The starting design was a 65-residue helical minibinder against the transcription antitermination protein NusB from Staphylococcaceae.

Target sequence: MKRHEQRKKAFQLLFQTDKNVVELKEARFYEVYQTETFVKSVVDYYIHNQEKVNDEISRYLTGYTIERISKVERNILRLAVSELQSHGAPVKVVIDEAIKLAKNYGDKDSHRFVNGVLKNFAVQNEG

Starting design: MSEPVKELLSEIAKFSPEQIEKVKNDKEYQLNVRKAKEAFEKGDEEKLEEALVLILYFLKSKFFN

This is the structural model for those sequences.
């Protein structure tokens, strides 16, 4: 499975388990989580670090809570931040892939929104 | 039509017309419905399944506490 497809499935898994509506083992595409190490590691990172990941995203949402942005946008951000923090992936790569997900699943402006939030993580890495 | 798609449609159909009325003008709901319709028209079963997952779990999150 190509890495872009792995990110799509990881996003789908985070979307389904958002607010604990369904348990991970009951989610559609759970077999991808079981077989693809990248998917498992990023999804597990988010599950074990939810408060930290959501707090990091919320710092850049200016006047909004993470629960007020769309489910698509918040779960793309959760995937992206979890990949950054679990794999040390280059911020530019993570941003580019998040833009692709936002174009695929989001509305016409979602990719601009996601980019605007995630570029703040590049500033954090300048130190 | 694939079995995963049939199952997702069956689950979506369990939401009442009154529940659908509450979300029919929601832009995120409308977007997901449009993506599902486009995938269906193109015969793209994988994109159809993905869009139906988004519709179903949007509805569940709106109507489950």
């Amino acid at each position: 499975m190509k890495r872009h497809e792995q990110r799509k499935k990881a996003f789908q898994l985070l979307f389904q388990t958002d607010k604990n509506v369904v348990e991970l083992k009951e989610a559609r595409f759970y077999e991808v989580y079981q077989t693809e190490t990248f998917v498992k590691s990023v999804v597990d990172y988010y599950i074990h670090n939810q408060e930290k990941v959501n707090d990091e995203i919320s710092r850049y949402l200016t006047g909004y809570t993470i629960e007020r942005i769309s489910k698509v946008e918040r779960n793309i951000l959760r995937l992206a931040v979890s990949e950054l923090q679990s794999h040390g992936a280059p911020v530019k790569v993570v941003i580019d892939e998040a833009i692709k997900l936002a174009k695929n699943y989001g509305d016409k402006d979602s990719h601009r929104f996601v980019n605007g939030v995630l570029k703040n993580f590049a500033v954090q890495n300048e130190g | 039509m694939s079995e995963p798609v049939k199952e997702l449609l069956s689950e979506i159909a369990k939401f009442s017309p009154e529940q659908i009325e509450k979300v029919k003008n929601d832009k995120e709901y409308q977007l997901n419905v449009r993506k599902a319709k486009e995938a269906f028209e193109k015969g793209d079963e994988e994109k159809l399944e993905e869009a139906l997952v988004l519709i179903l779990y949007f509805l569940k999150s709106k109507f489950f506490n």

Binder helix 4 lay across target Q12, F15, Q16, F29 and Y105. Helix 3 reached target S70 to V72 and N104 to D107, while helix 1 met target R28. All structures and outcomes here were computationally predicted, and none was tested in the lab.

## Variant 1: K35→N

The predicted effect of K35→N, in helix 3, was binding neither stronger nor weaker. The lysine had hydrogen-bonded to the backbone of target N104 and rested against target Y105. The shorter, still polar asparagine only grazed N104, suggesting that this design could spare the lysine's reach.

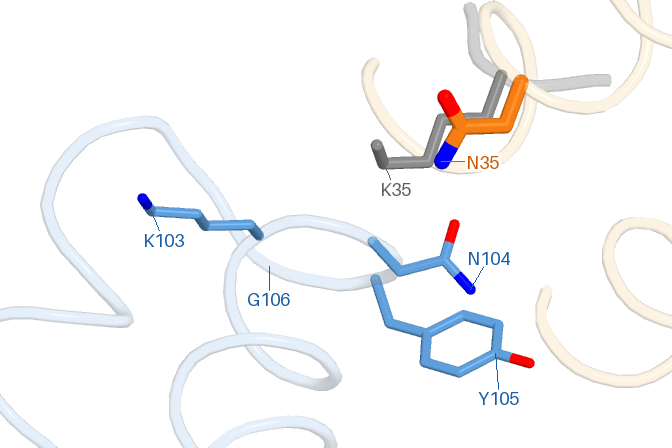
K35→N beside target K103 to G106, with the old side chain gray, the new one orange and target residues blue. Each close-up shows one of several predicted models, with close polar atoms joined by dashes; only those that persist from model to model count as bonds in the text.

## Variant 2: L8→F

L8→F, in helix 1, seemed to hurt predicted binding badly. Leucine had leaned on target R28, whereas the phenylalanine variant could not be placed reliably on the target. The ring may have been too bulky for that spot.

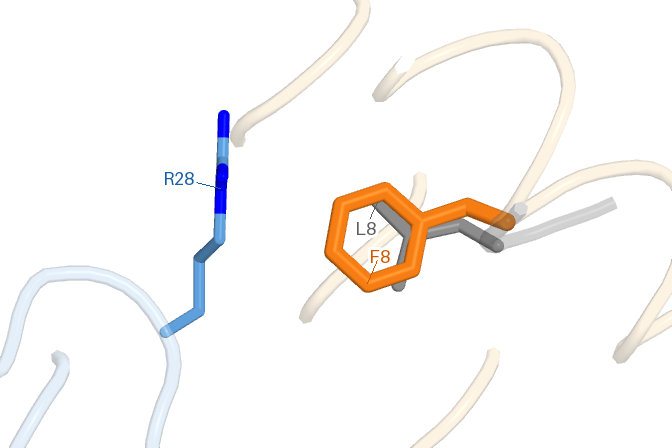
L8→F beside target R28.

## Variant 3: E28→S

Under E28→S, in helix 3, the interface was expected to keep about the same strength. Glutamate had lain against target S70 and K71 and hydrogen-bonded to the backbone of K71 and V72. Serine only brushed V72, and binder L31 lost its packing with target D107, as did binder K35 and E50 with target Y105. The contacts did not explain why these losses cost so little.

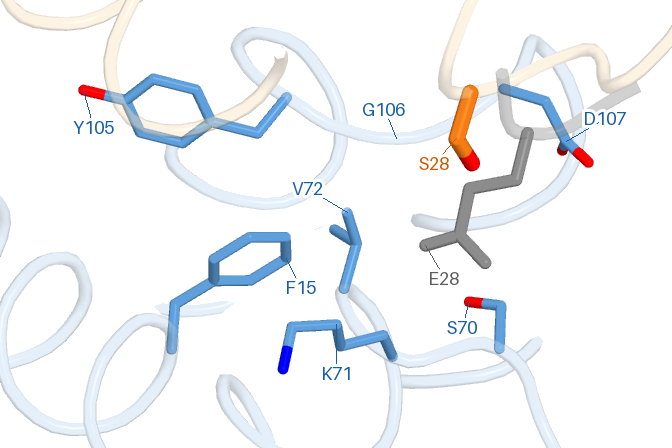
E28→S near target S70, K71 and V72.

## Variant 4: E50→K

The predicted effect of E50→K, in helix 4, was much weaker binding. Glutamate had formed salt bridges with target K8 and K9, rested against target Q12 and Y105, and hydrogen-bonded to Y105. With lysine, no dependable binding mode emerged, probably because a positive charge now faced the target's own lysines.

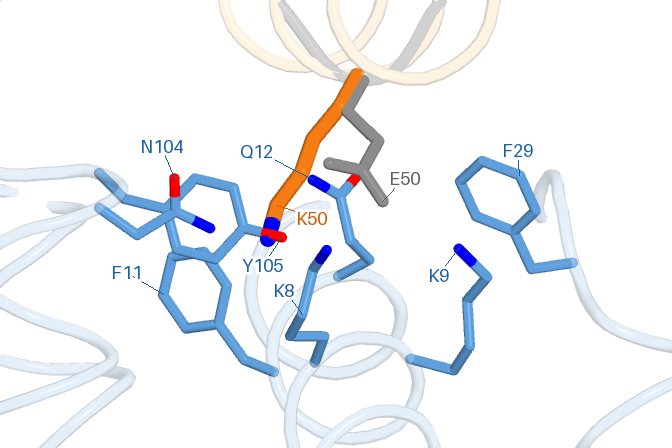
E50→K laid onto the earlier design's pose, near target K8, K9, Q12 and Y105.

## Variant 5: L54→F

L54→F, in helix 4, appeared very damaging to predicted binding. Leucine had nestled against the rings of target F15 and Y105, but with phenylalanine the binder's position became uncertain. This hydrophobic site presumably had too little room for another ring.

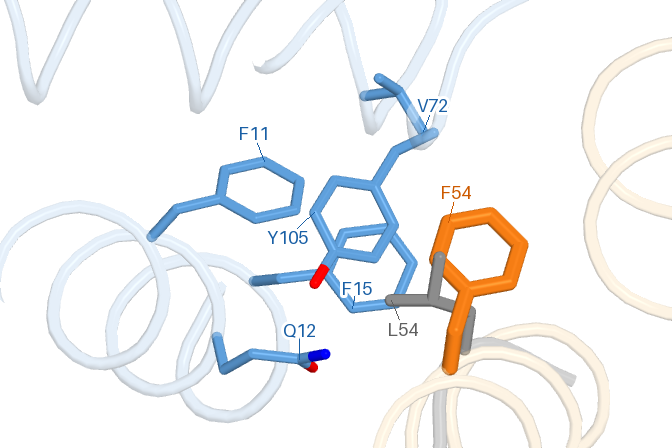
L54→F among target F11, F15 and Y105.

## Variant 6: L8→G

Under L8→G, the interface was predicted to become weaker. Glycine removed the side chain that had met target R28, and the model no longer settled on a clear arrangement. Lost packing could account for this, as could glycine's tendency to destabilize helices.

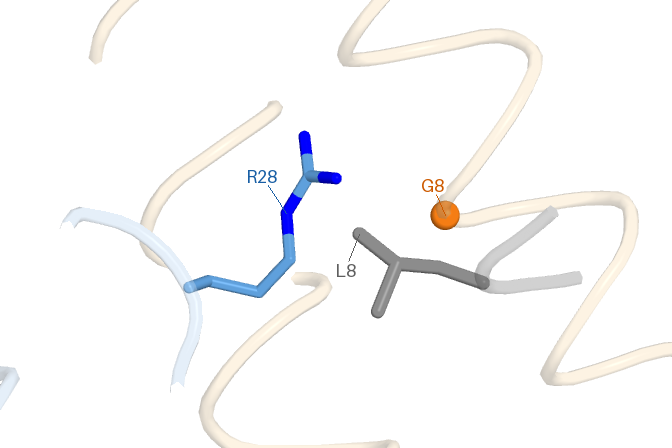
L8→G beside target R28.

## Variant 7: E28→Y

The computed effect of E28→Y was far weaker binding. Glutamate's hold on target S70 to V72 gave way to a complex that could not be modelled with confidence. Since serine had been tolerated, crowding by the ring was a better explanation than the loss of charge.

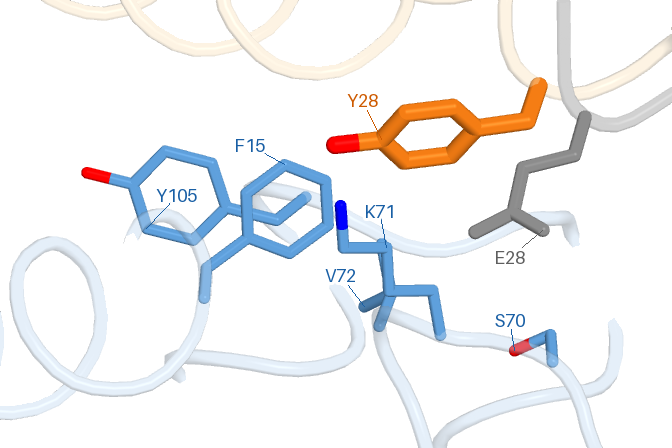
E28→Y near target S70, K71 and V72.

## Variant 8: V53→I

V53→I, in helix 4, seemed to help predicted binding. Isoleucine touched the same target residues as valine: Q16, R28 and F29. Its extra carbon probably filled the space between them more snugly. This became the best design so far, and I53 was carried forward.

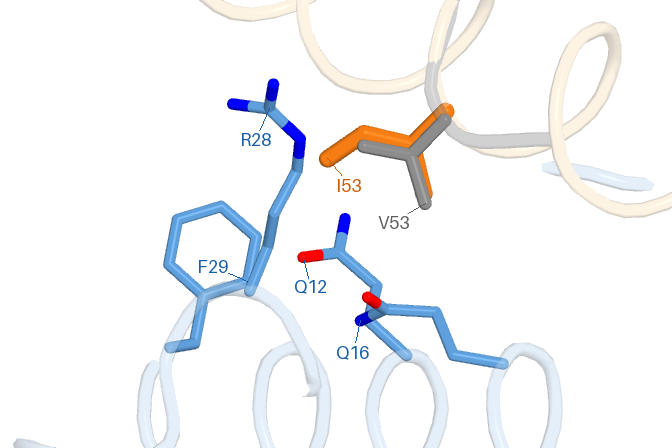
V53→I among target Q12, Q16, R28 and F29.

## Variant 9: K60→F

Under K60→F, in helix 4, the interface was expected to become much weaker than in the best design so far. Phenylalanine lay against target V21 as lysine had, but the distant salt bridge between binder E11 and target R28 disappeared. The rigid ring may have shifted the binder, though the local contacts gave no clear cause.

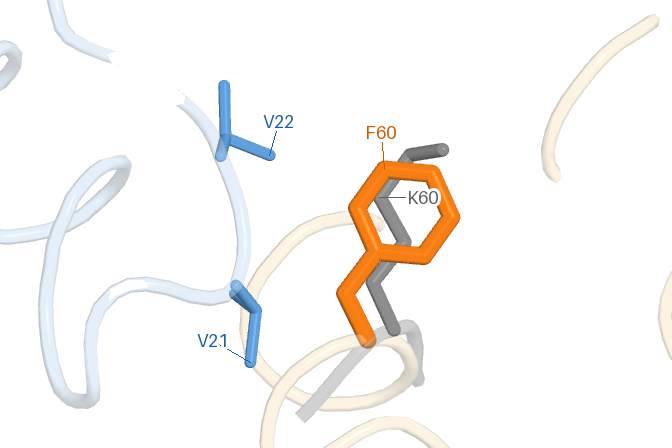
K60→F beside target V21 and V22.

## Variant 10: L8→T

The effect of L8→T was a large drop in predicted binding. Threonine traded leucine's packing on target R28 for a hydrogen bond to it, and binder E7 lost its salt bridge to that arginine. Together with phenylalanine and glycine, this suggested that the position needed a hydrophobic side chain of about leucine's size.

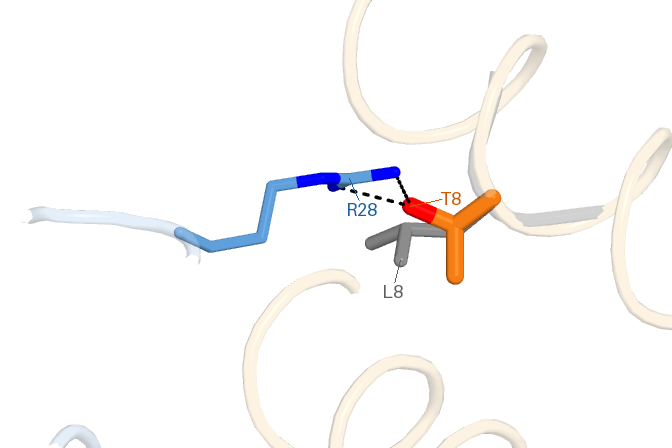
L8→T beside target R28.

## Variant 11: K47→Y

K47→Y, in helix 4, appeared to improve predicted binding. In the best design so far, lysine had hydrogen-bonded to target N104. Tyrosine bonded to that residue's backbone and also lay against target Y105, while binder L54 gained contact with target F11. A ring bearing a hydroxyl probably suited this partly aromatic, partly polar patch. Y47 was kept alongside I53.

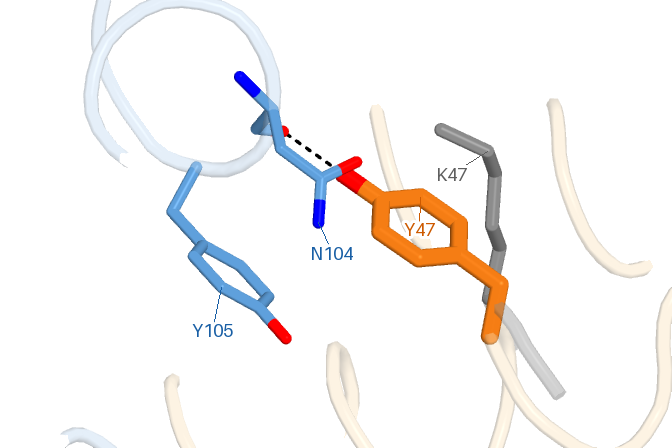
K47→Y beside target N104 and Y105.

## Variant 12: S10→A

Under S10→A, in helix 1, the modelled interface became neither stronger nor weaker. Neither side chain made lasting contact with the target, which probably explained the indifference. Serine stayed.

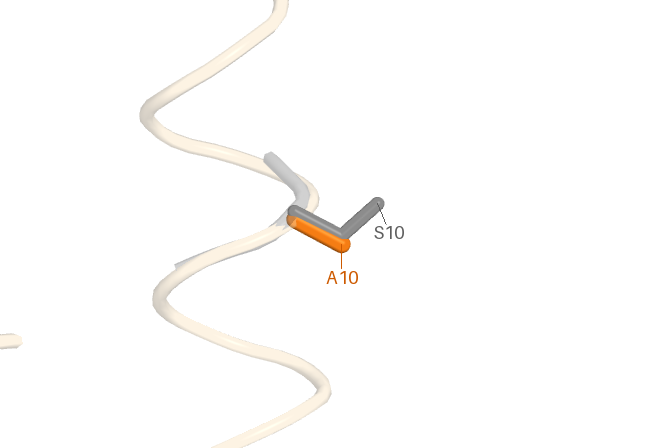
S10→A, with no target residue near enough to be drawn.

## Variant 13: A51→M

The predicted effect of A51→M, in helix 4, was stronger binding. Alanine had made no consistent target contact, whereas methionine reached target Y105, and binder K35 stopped packing against that ring. The flexible, nonpolar methionine may have covered it better than lysine. M51 joined I53 and Y47 in the best design so far.

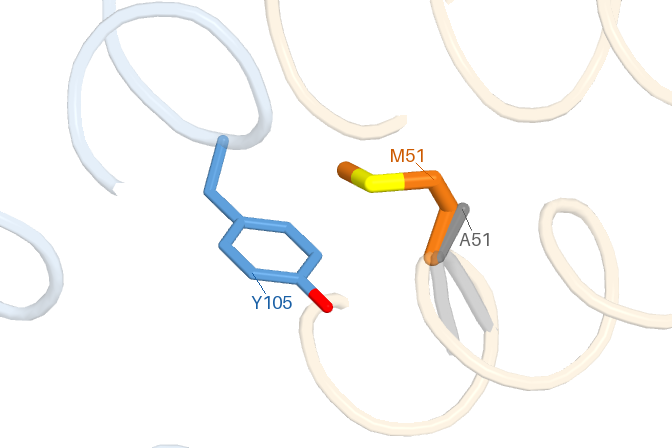
A51→M beside target Y105.

## Variant 14: P4→F

P4→F, in helix 1, seemed to hurt predicted binding. Proline had only skimmed target R28. Phenylalanine pressed against it, and binder E49 gained a salt bridge to it, but the arginine lost its salt bridges with binder E7 and E11 and its packing with binder L8. The ring apparently drew R28 away from a better set of partners.

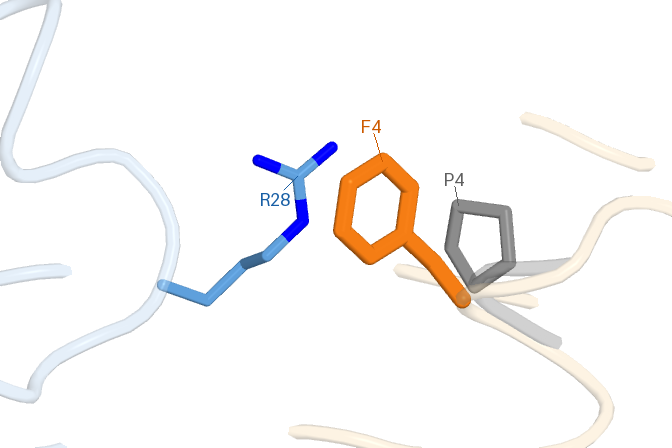
P4→F beside target R28.

## Variant 15: K35→M

Under K35→M, the interface was predicted to become far weaker. Lysine had by now been hydrogen-bonding to the backbone of target N104 and G106. Methionine's side chain could not donate such bonds, and no reliable placement was found. Asparagine's earlier tolerance hinted that polarity mattered more than length, although it had been tried in a different background.

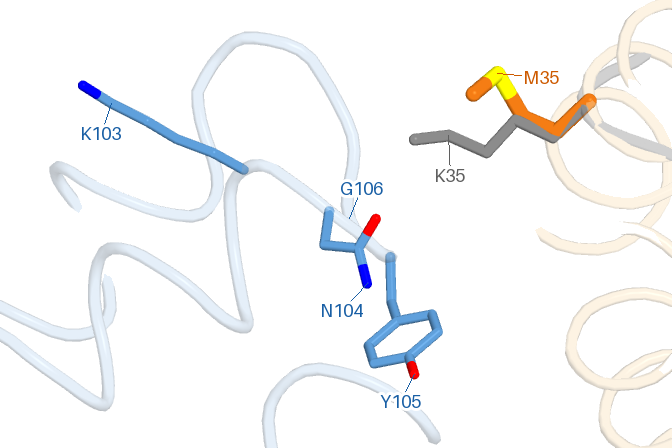
K35→M laid onto the earlier design's pose, near target K103 to G106.

## Variant 16: E28→D

The expected effect of E28→D was much weaker binding. The shorter aspartate lost glutamate's hydrogen bonds to the backbone of target K71 and V72 and scarcely reached S70 and K71. Binder Y57 gained a backbone hydrogen bond with target K71, but binder Y47 lost its packing on target Y105, and binder F64 on target V21. Shortness alone could not explain this, given serine's result in the starting design. A charge stranded without its hydrogen bonds may have been the problem.

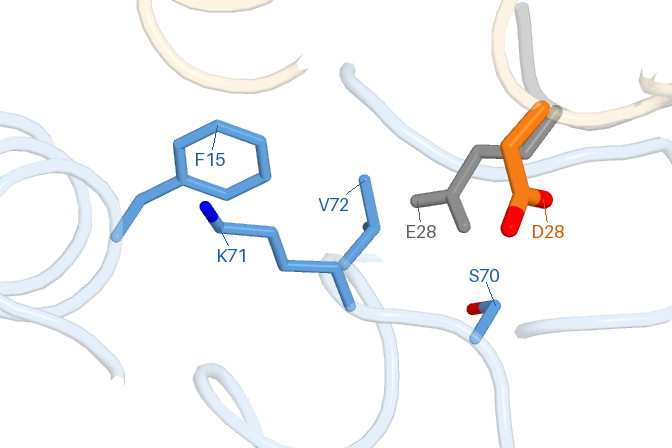
E28→D near target S70, K71 and V72.

## What the target wants

The best design overall combined V53→I, K47→Y and A51→M. It was predicted to bind far better than the start, with a confidently modelled interface.

Final design: MSEPVKELLSEIAKFSPEQIEKVKNDKEYQLNVRKAKEAFEKGDEEYLEEMLILILYFLKSKFFN

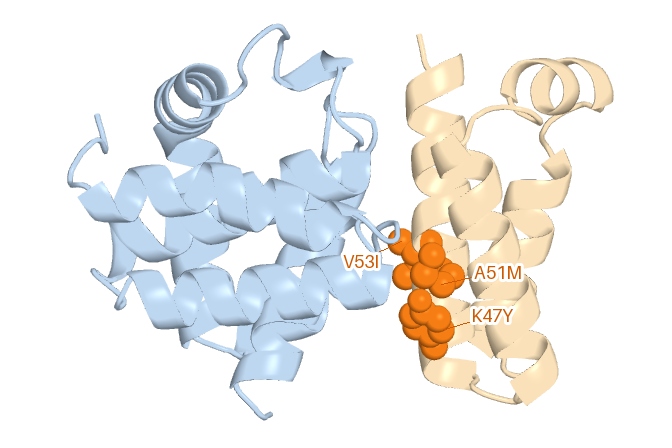
The final complex, with the target pale blue, the binder pale orange and the side chains changed by V53→I, K47→Y and A51→M as orange spheres.

The predictions favored a closely fitted hydrophobic face on binder helix 4. Isoleucine at 53 met target Q16, R28 and F29, and leucine at 54 met target F11, F15 and Y105. Tyrosine at 47 and methionine at 51 added cover for target Y105. Binder Y57, never varied, lay across target F15, Q16, V21 and V22.

Around that face, they favored glutamate at binder position 50 opposite target K8 and Y105, and a hydrogen-bond donor at 35 near the backbone of target N104 and G106. Binder position 28 suited a glutamate reaching the backbone of target K71 and V72, with serine tolerated in the starting design. Target R28 was best served by binder L8 together with the salt bridges from binder E7 and E11.

The predictions argued against the aromatic rings tried at binder positions 4, 8, 28, 54 and 60, and against glycine or threonine at 8, aspartate at 28, methionine at 35 and a positive charge at 50. Added bulk paid off where it extended the packing of helix 4 while leaving the surrounding polar anchors in place.